# Design review: an antibody Fv against Yersinia bercovieri type II secretion system protein N

The starting design is an antibody Fv that sits across several strands and nearby loops of type II secretion system protein N from Yersinia bercovieri, mainly through its heavy chain. All structures and binding effects described here are predicted by computation, not measured in a laboratory.

Target sequence, possibly one domain of the protein: IKKMMLFSQKRFDDNSKDIVNVIDNNANYPIYTSEVRLVGILEHTDETKSIAILQSNGRQKSYFIHDEISDGTTIVKILTDKIILNKKGSYFLLRIL

Starting design: VH: QVQLVQSGAEVKKPGSSVKVSCKASGGPLRRYAISWVRQAPGQGLEWMGWILPVYSDTNYAQKFQGRVIITADESSNTAYMELNSLKSEDTAVYYCAKGDIGVKGENLEIYFEALDIWGQGTMVTVSS VL: DIVLTQTPLSLPVSLGDQASISCRSSQSLLDSDGDNNLHWYLQKPGQSPKLLIYKASNRFSGVPDRFSGSGSGTDFTLKISRVEAEDLGVYFCSQNVGDNIFTFGAGTKLELK

Modelled complex:
């Protein structure tokens, strides 16, 4: 219950400070379907230095939190075995294969 | 599109140093490994070393160990190669090139993809 | 260090010919993920090298399908099915399998007869 309240709050621009958009790290978001595969995560104690490694067409590319992996799709969390993506306002899960 | 633009040609005297810059655009430098490769006139390609800017980790070819210093400045999105104690045989075109960062094996060891984007090259001439 | 040996060092051709360039490695370039870490570059006169083929057989973006790479382990080949004038220049093979230390072959100059 506590987790659900924390992750469902939103942040307003005006004088309302009681709503925060938080990402539920354990939510069952839909699986991100694409030709891109998550092949590795390099975790770092500084979250901004954690790296998600995605592969397509036999090449790997590295991405950091908030990086855009394709038009309209950004990384919002990098976790131990998965990443959470925001695709045009909707959250998706991509796990290490 | 990622692009790498290098500093201009330099003429140096033996015993001096040169520092070549490599400014990236179209992507943050932390996403890549940056290699330096040189080519003496009429000769092949010689790898000098790389930097992994996100962790400031470097690896130098044994031939250049102790003479080369590769650095990166994330705020200016620029990598640098400094070669000290210049000799006439250091006369060459110096290239920077990027490889994407990946992983290999069960232990997820850091691996660099093939050098897909190269700078335009910087001619360094060492003469008295 | 892993040594790459290219043959031939010079390859005279007529336009329209098929060309074949060999690269042999002193050690296997096959990694634990099953990739052959051998790459091919073309350097045209006065230009930077450009990536043609990565991981033995994959054409880089924008590379014409007349270029093909093959081989595994220690023996690799680059083929050009019909040489065009824009293909002239020096071809280098390269590897980076061990500790991401890059080495290059000596180059093969593709030139008109």
């Amino acid at each position: 219950i506590k987790k659900m309240m924390l992750f469902s709050q939103k942040r307003f621009d005006d004088n309302s400070k009681d709503i925060v958009n938080v990402i539920d790290n354990n939510a069952n978001y839909p699986i991100y379907t694409s030709e891109v595969r998550l092949v590795g995560i390099l975790e770092h104690t500084d979250e901004t230095k954690s790296i998600a490694i995605l592969q397509s067409n036999g090449r790997q590319k590295s991405y950091f939190i908030h990086d855009e992996i394709s038009d309209g799709t950004t990384i919002v969390k990098i976790l131990t075995d998965k990443i959470i993506l925001n695709k045009k306002g909707s959250y998706f899960l991509l796990r290490i294969l | 599109q990622v692009q790498l633009v290098q500093s201009g040609a330099e003429v140096k005297k033996p015993g001096s140093s040169v520092k070549v810059s490599c400014k990236a655009s179209g992507g943050p430098l932390r996403r890549y490994a940056i290699s330096w490769v040189r080519q003496a006139p009429g000769q092949g390609l010689e790898w000098m070393g790389w930097i992994l800017p996100v962790y400031s980790d470097t690896n130098y070819a044994q031939k250049f160990q102790g003479r080369v210093i590769i650095t990166a400045d994330e705020s200016s999105n620029t990598a640098y190669m400094e070669l000290n104690s210049l000799k006439s045989e250091d006369t060459a075109v110096y290239y920077c090139a990027k490889g994407d960062i990946g992983v290999k094996g069960e232990n997820l060891e850091i691996y660099f993809e093939a050098l897909d984007i190269w700078g335009q090259g910087t001619m360094v001439t060492v003469s008295s | 260090d892993i040594v790459l040996t290219q043959t031939p060092l010079s390859l005279p051709v007529s336009l329209g010919d098929q060309a074949s360039i060999s690269c042999r490695s002193s050690q296997s370039l096959l990694d634990s993920d099953g990739d052959n870490n051998l790459h091919w570059y073309l350097q045209k006169p006065g230009q930077s090298p450009k990536l043609l083929i990565y991981k033995a057989s994959n054409r880089f973006s924008g590379v014409p399908d007349r270029f093909s790479g093959s081989g595994s382990g220690t023996d690799f080949t680059l083929k050009i099915s019909r040489v065009e004038a824009e293909d002239l220049g020096v071809y280098f093979c390269s590897q980076n399998v061990g500790d991401n230390i890059f080495t290059f072959g000596a180059g093969t100059k593709l030139e008109l007869k």

Residues are numbered sequentially along each chain, not by an antibody scheme. Binder residues are marked heavy or light.

In CDR-H1, heavy R30 and R31 form salt bridges with target D67 and rest against target F64 and S62, respectively. In CDR-H2, heavy V54 meets target K49 and F64, while heavy Y55 lies against target H44, K49 and I51. CDR-H3 sets heavy V103 on a hydrophobic patch of target V39, L42 and I53, with heavy L108 and I110 alongside. Target R59 pairs with heavy D100 and D116 and touches light Y54.

## Round 1: heavy G102Y

Compared with the starting design, heavy G102Y is predicted to bind far worse. The CDR-H3 glycine only grazes target I53 and Q60, and the variant has no reliable pose from which to read new contacts. The loop may lack room for a ring, or may need a backbone shape that glycine adopts easily.

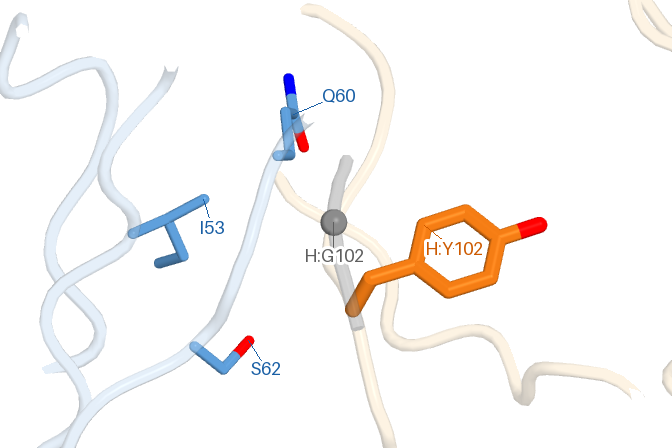
Heavy G102Y near target I53, Q60 and S62, with the old residue in gray, the new one in orange and the target's residues in blue. Dashes in these pictures mark polar contacts in a single prediction; some don't hold up in repeat predictions, and the text doesn't count them.

## Round 2: heavy R31K/V103G/D116W

As a variant of the starting design, heavy R31K/V103G/D116W is a far weaker predicted binder. The original residues supply salt bridges to target D67 and R59 and cover the hydrophobic patch. Lysine keeps its position positive, but glycine removes a packing side chain and tryptophan removes a negative charge. The variant cannot be placed with confidence, and no single edit can be blamed.

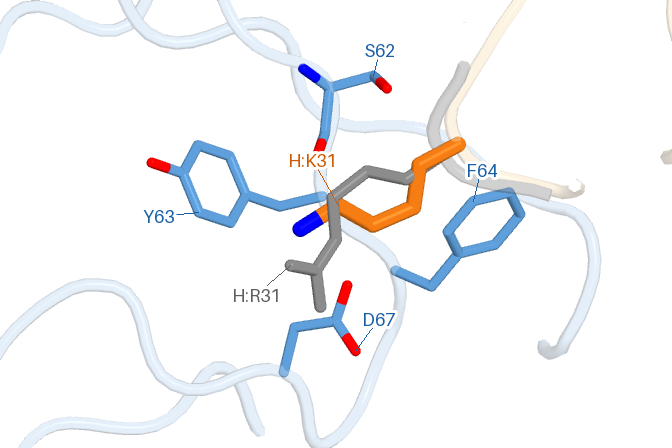
Heavy R31K beside target S62, Y63, F64 and D67.

## Round 3: heavy R31F

Per the model, heavy R31F probably impairs recognition of the target severely. Arginine packs against target S62, hydrogen-bonds to it through the backbone and pairs with target D67. Phenylalanine offers neither charge nor side-chain hydrogen bonds, a plausible drawback beside these polar residues, though no dependable pose confirms it.

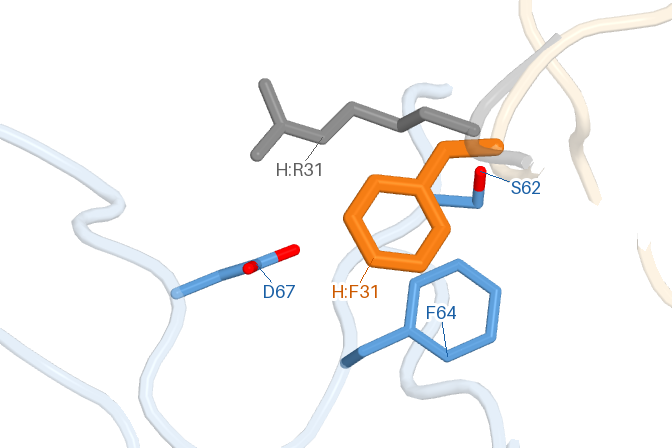
Heavy R31F, laid onto the earlier design's pose, with target S62, F64 and D67.

## Round 4: heavy L108G

Heavy L108G shows a loss in computed affinity. The CDR-H3 leucine rests on target G40, whereas glycine merely brushes target K2. Although some packing appears elsewhere, heavy R30 loses its salt bridge, heavy V54 leaves target K49, and heavy Y55 loses its hydrogen bond to that residue. A side chain here may help steady the wider interface.

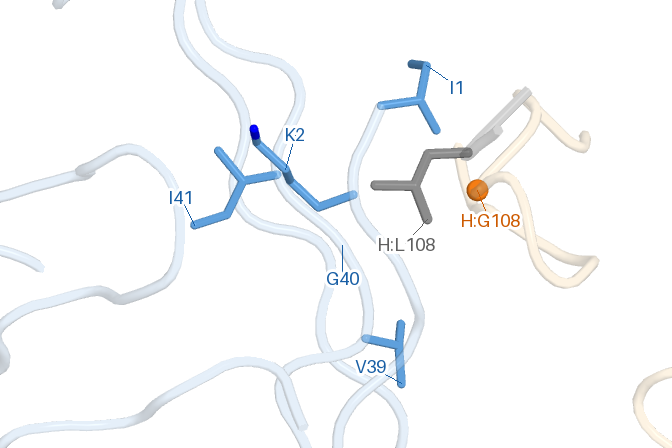
Heavy L108G with target K2, V39, G40 and I41.

## Round 5: heavy I101Y/V103N and light Y54D

With heavy I101Y/V103N and light Y54D, the binder is expected to rank below the starting design. Heavy Y101 gains packing and a backbone hydrogen bond at target S62, and light D54 exchanges packing for a salt bridge with target R59. However, polar heavy N103 loses target V39 and L42 while keeping I53 and Q60, and CDR-H1 and CDR-H2 also shed contacts. Uncovering the hydrophobic patch may outweigh the gains, but the edits are not tested separately.

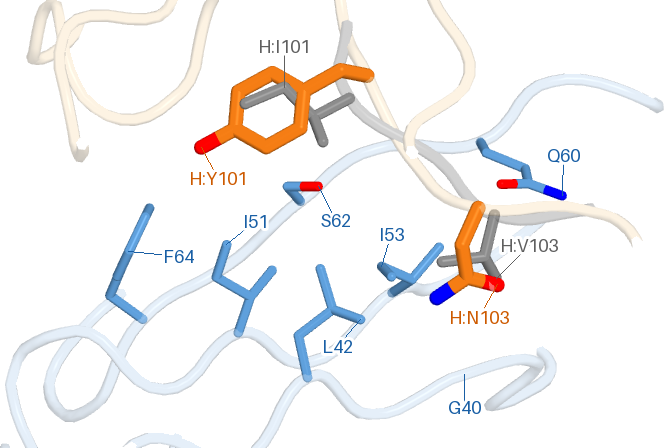
Heavy I101Y/V103N facing target L42, I51, I53, Q60 and S62.

## Round 6: heavy R31H

According to the structural model, heavy R31H increases binding to the target. Histidine keeps the backbone hydrogen bond to target S62, replaces the salt bridge to target D67 with a hydrogen bond, and packs against target F64. Heavy A114 and D116 also add contacts with target R59. Given the phenylalanine result, the benefit probably comes from a smaller ring that can also hydrogen-bond. This variant becomes the best design so far.

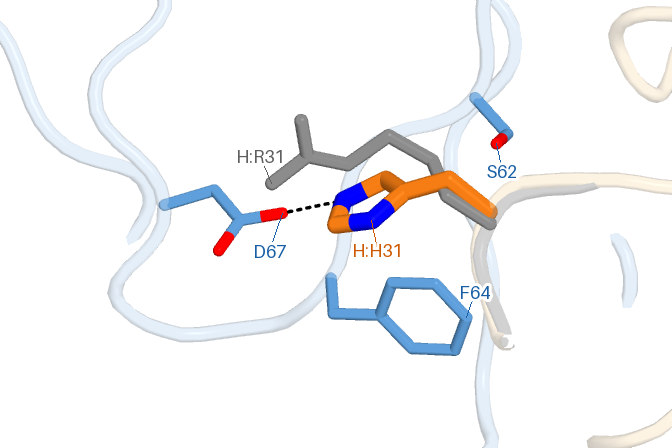
Heavy R31H with target S62, F64 and D67, the old binder laid onto the new pose.

## Round 7: light D99E

Against the best design so far, the predicted binding of light D99E is judged about equivalent. The CDR-L3 aspartate scarcely reaches target I1, and the longer glutamate holds no lasting contact. Elsewhere, heavy H31 gains a hydrogen bond to the target S62 backbone while heavy L108 leaves target G40. The edit is not kept.

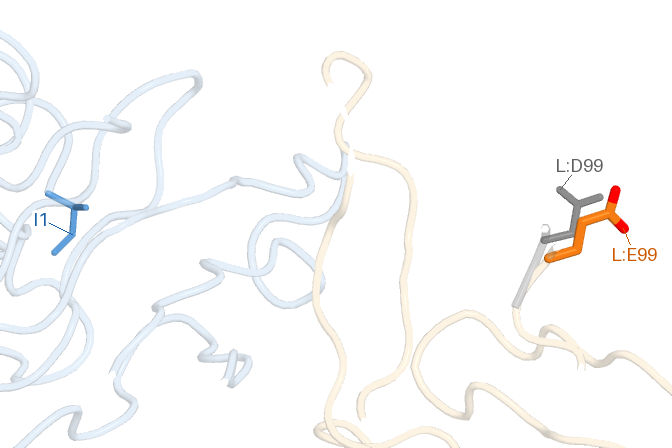
Light D99E near target I1.

## Round 8: heavy Y55S

As a variant of the best design so far, heavy Y55S is a much weaker binder in the model. Tyrosine lies against target M4, H44, K49 and I51 and hydrogen-bonds to the K49 backbone. Serine retains a hydroxyl but is apparently too short to reach any of them. Heavy V54, V103 and L108 lose packing too, suggesting that the ring helps seat both CDR-H2 and CDR-H3.

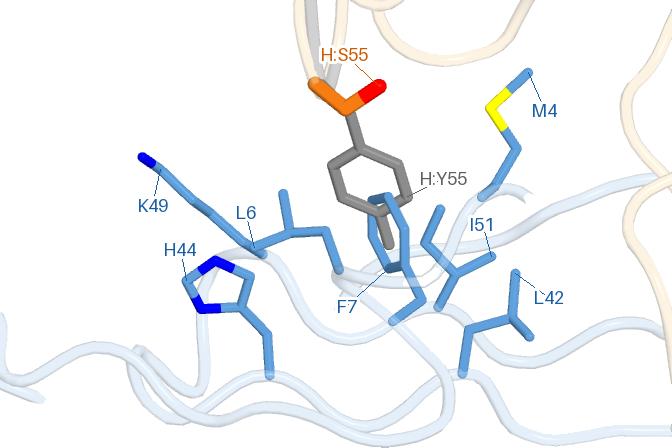
Heavy Y55S with target M4, H44, K49 and I51.

## Round 9: heavy Y55W

Per the model, heavy Y55W probably enhances recognition of the target. Tryptophan keeps the contacts with target H44 and I51 and the hydrogen bond to the K49 backbone, and trades packing against target M4 and K49 for L42. Its broader ring seems to suit this hydrophobic surface while still offering a hydrogen-bond donor.

The pose also shifts, so the gain may not be purely local. Heavy I101 reaches target I51, and heavy H31 gives up target D67 for further hydrogen bonds with S62. Heavy L108 and E113 come away from target G40 and R59, respectively. The edit is carried forward with heavy R31H.

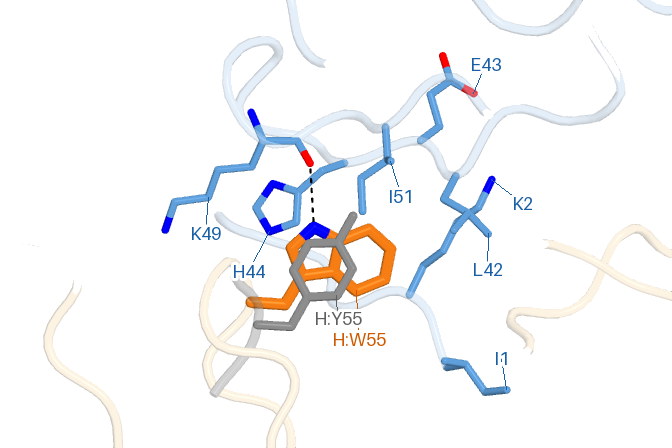
Heavy Y55W with target L42, H44, K49 and I51.

## Round 10: heavy R30S/L108R and light Y54H

Heavy R30S/L108R with light Y54H brings a large loss in predicted affinity. Heavy S30 gives up most of the contact with target F64, heavy R108 swaps packing against target I96 for a hydrogen bond to the V39 backbone, and light H54 loses an already faint contact with target R59. Heavy H31 also loses its added hydrogen bonds to target S62. A loosened CDR-H1 is one possible cause, though the three effects cannot be separated.

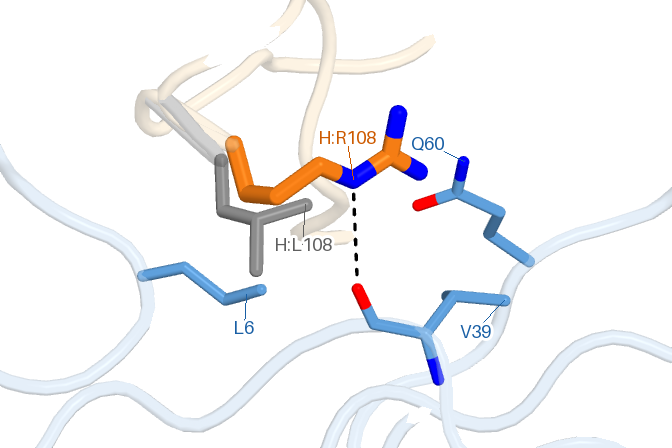
Heavy L108R with target L6, V39 and Q60, the old binder laid onto the new pose.

## Round 11: heavy L108Q

With heavy L108Q, the binder likely ranks alongside the best design so far in predicted binding. Glutamine keeps leucine's contact with target I96 and adds target G40. The site seems to accept a polar side chain of similar reach, but the extra contact brings no clear benefit and the edit is not adopted in this round.

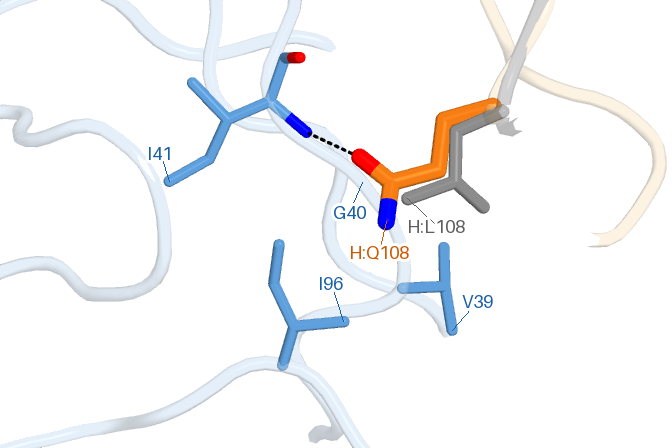
Heavy L108Q beside target V39, G40, I41 and I96.

## Round 12: light F60D

According to the structural model, light F60D leaves binding essentially unaffected. At this CDR-L2 position, both residues only skim target R59. Aspartate has the complementary charge but forms no salt bridge, and the edit is set aside.

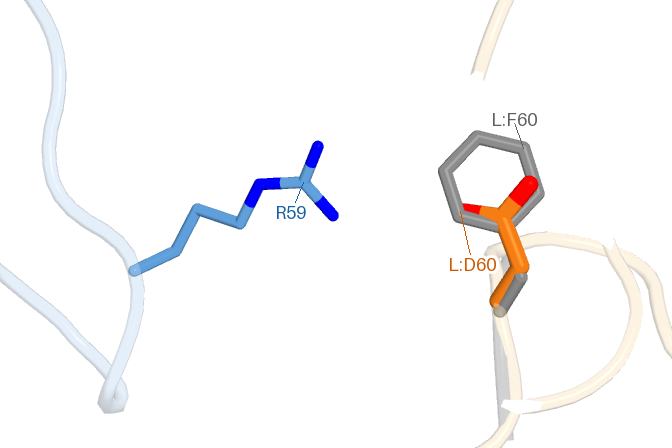
Light F60D near target R59, the old binder laid onto the new pose.

## Round 13: heavy H31S

Set against the best design so far, heavy H31S is predicted to bind worse. Serine preserves the backbone hydrogen bond to target S62 but loses histidine's other bonds to that residue and its packing against target F64. Heavy V103 also slips off target G40. This supports a role for the histidine side chain itself, which stays.

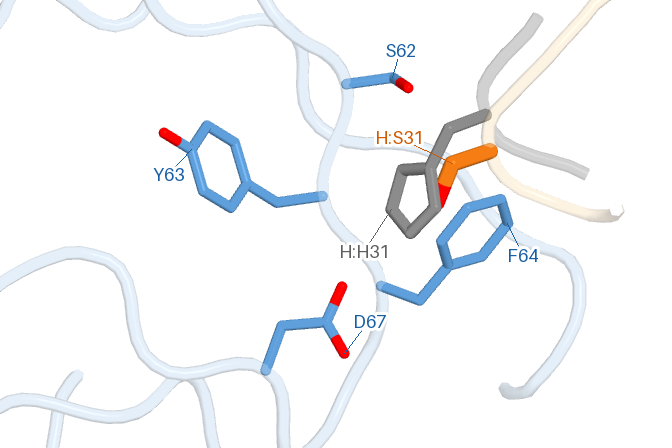
Heavy H31S with target S62, Y63, F64 and D67.

## Round 14: heavy K104V/L108Q/E113S

As a variant of the best design so far, heavy K104V/L108Q/E113S is a stronger predicted binder. Heavy Q108 again touches target G40 and I96, while heavy positions 104 and 113 make no stable target contact before or after. Since heavy L108Q alone is neutral, the gain appears to need at least one of the other edits, but the contacts do not explain it. All three are carried forward.

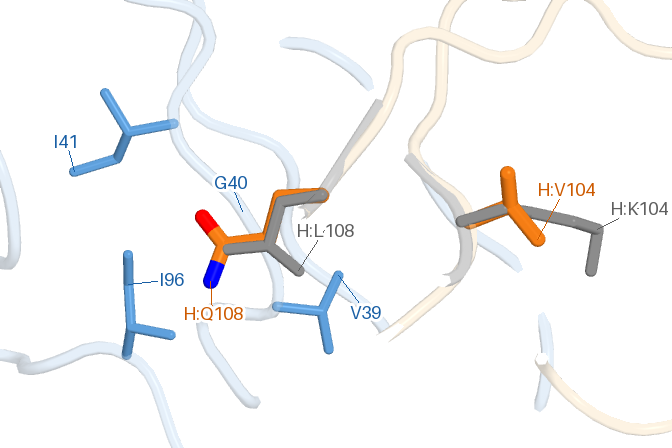
Heavy K104V/L108Q with target V39, G40, I41 and I96.

## Round 15: light N37A

Per the model, light N37A probably leaves recognition of the target intact. Neither asparagine nor alanine keeps contact with the target from this CDR-L1 position, consistent with the amide mattering little. The edit is not kept.

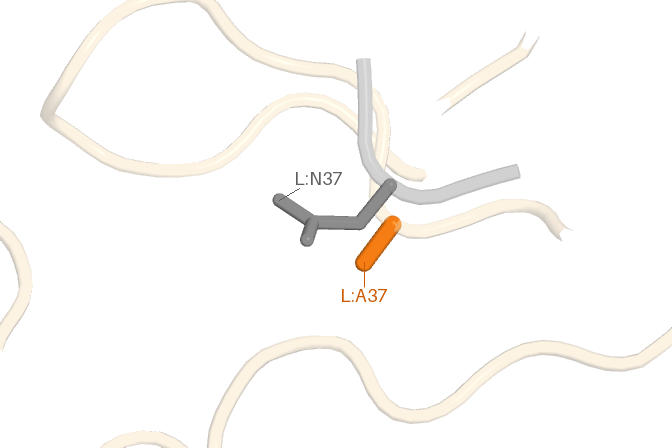
Light N37A, with no target residue close enough to be drawn.

## The final design and what the target favors

The best design overall carries heavy R31H/Y55W/K104V/L108Q/E113S and an unchanged light chain. It is predicted to bind far better than the start, with a confidently modelled interface.

Final design: VH: QVQLVQSGAEVKKPGSSVKVSCKASGGPLRHYAISWVRQAPGQGLEWMGWILPVWSDTNYAQKFQGRVIITADESSNTAYMELNSLKSEDTAVYYCAKGDIGVVGENQEIYFSALDIWGQGTMVTVSS VL: DIVLTQTPLSLPVSLGDQASISCRSSQSLLDSDGDNNLHWYLQKPGQSPKLLIYKASNRFSGVPDRFSGSGSGTDFTLKISRVEAEDLGVYFCSQNVGDNIFTFGAGTKLELK

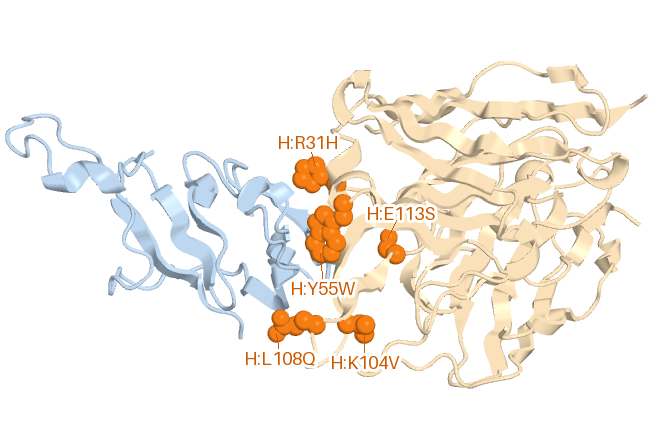
The whole final complex, with the target in pale blue, the binder in pale orange and side chains that differ from the start as orange spheres.

The predictions favor a heavy chain that covers target V39, L42, I51, I53 and F64 while hydrogen-bonding to target T48, K49, Q60 and S62. Rings that both pack and hydrogen-bond do best at two sites: histidine at heavy 31, facing target S62 and F64, and tryptophan at heavy 55, facing target L42, H44 and I51. Heavy R30 and V54 add packing around target F64.

In CDR-H3, the favored design keeps glycine at heavy 102 and aliphatic side chains at heavy 101, 103 and 110, although 101 and 103 are changed only in combinations and 110 is untested. Heavy 108 accepts leucine or glutamine, and uncharged residues at heavy 104 and 113 are favored together alongside that glutamine. Single edits at the light chain's fringe make little predicted difference, and the final interface has none of the original salt bridges.

The predictions argue against serine at heavy 31 or 55, phenylalanine at heavy 31, tyrosine at heavy 102 and glycine at heavy 108, and, less certainly, against removing the hydrophobic side chain at heavy 103.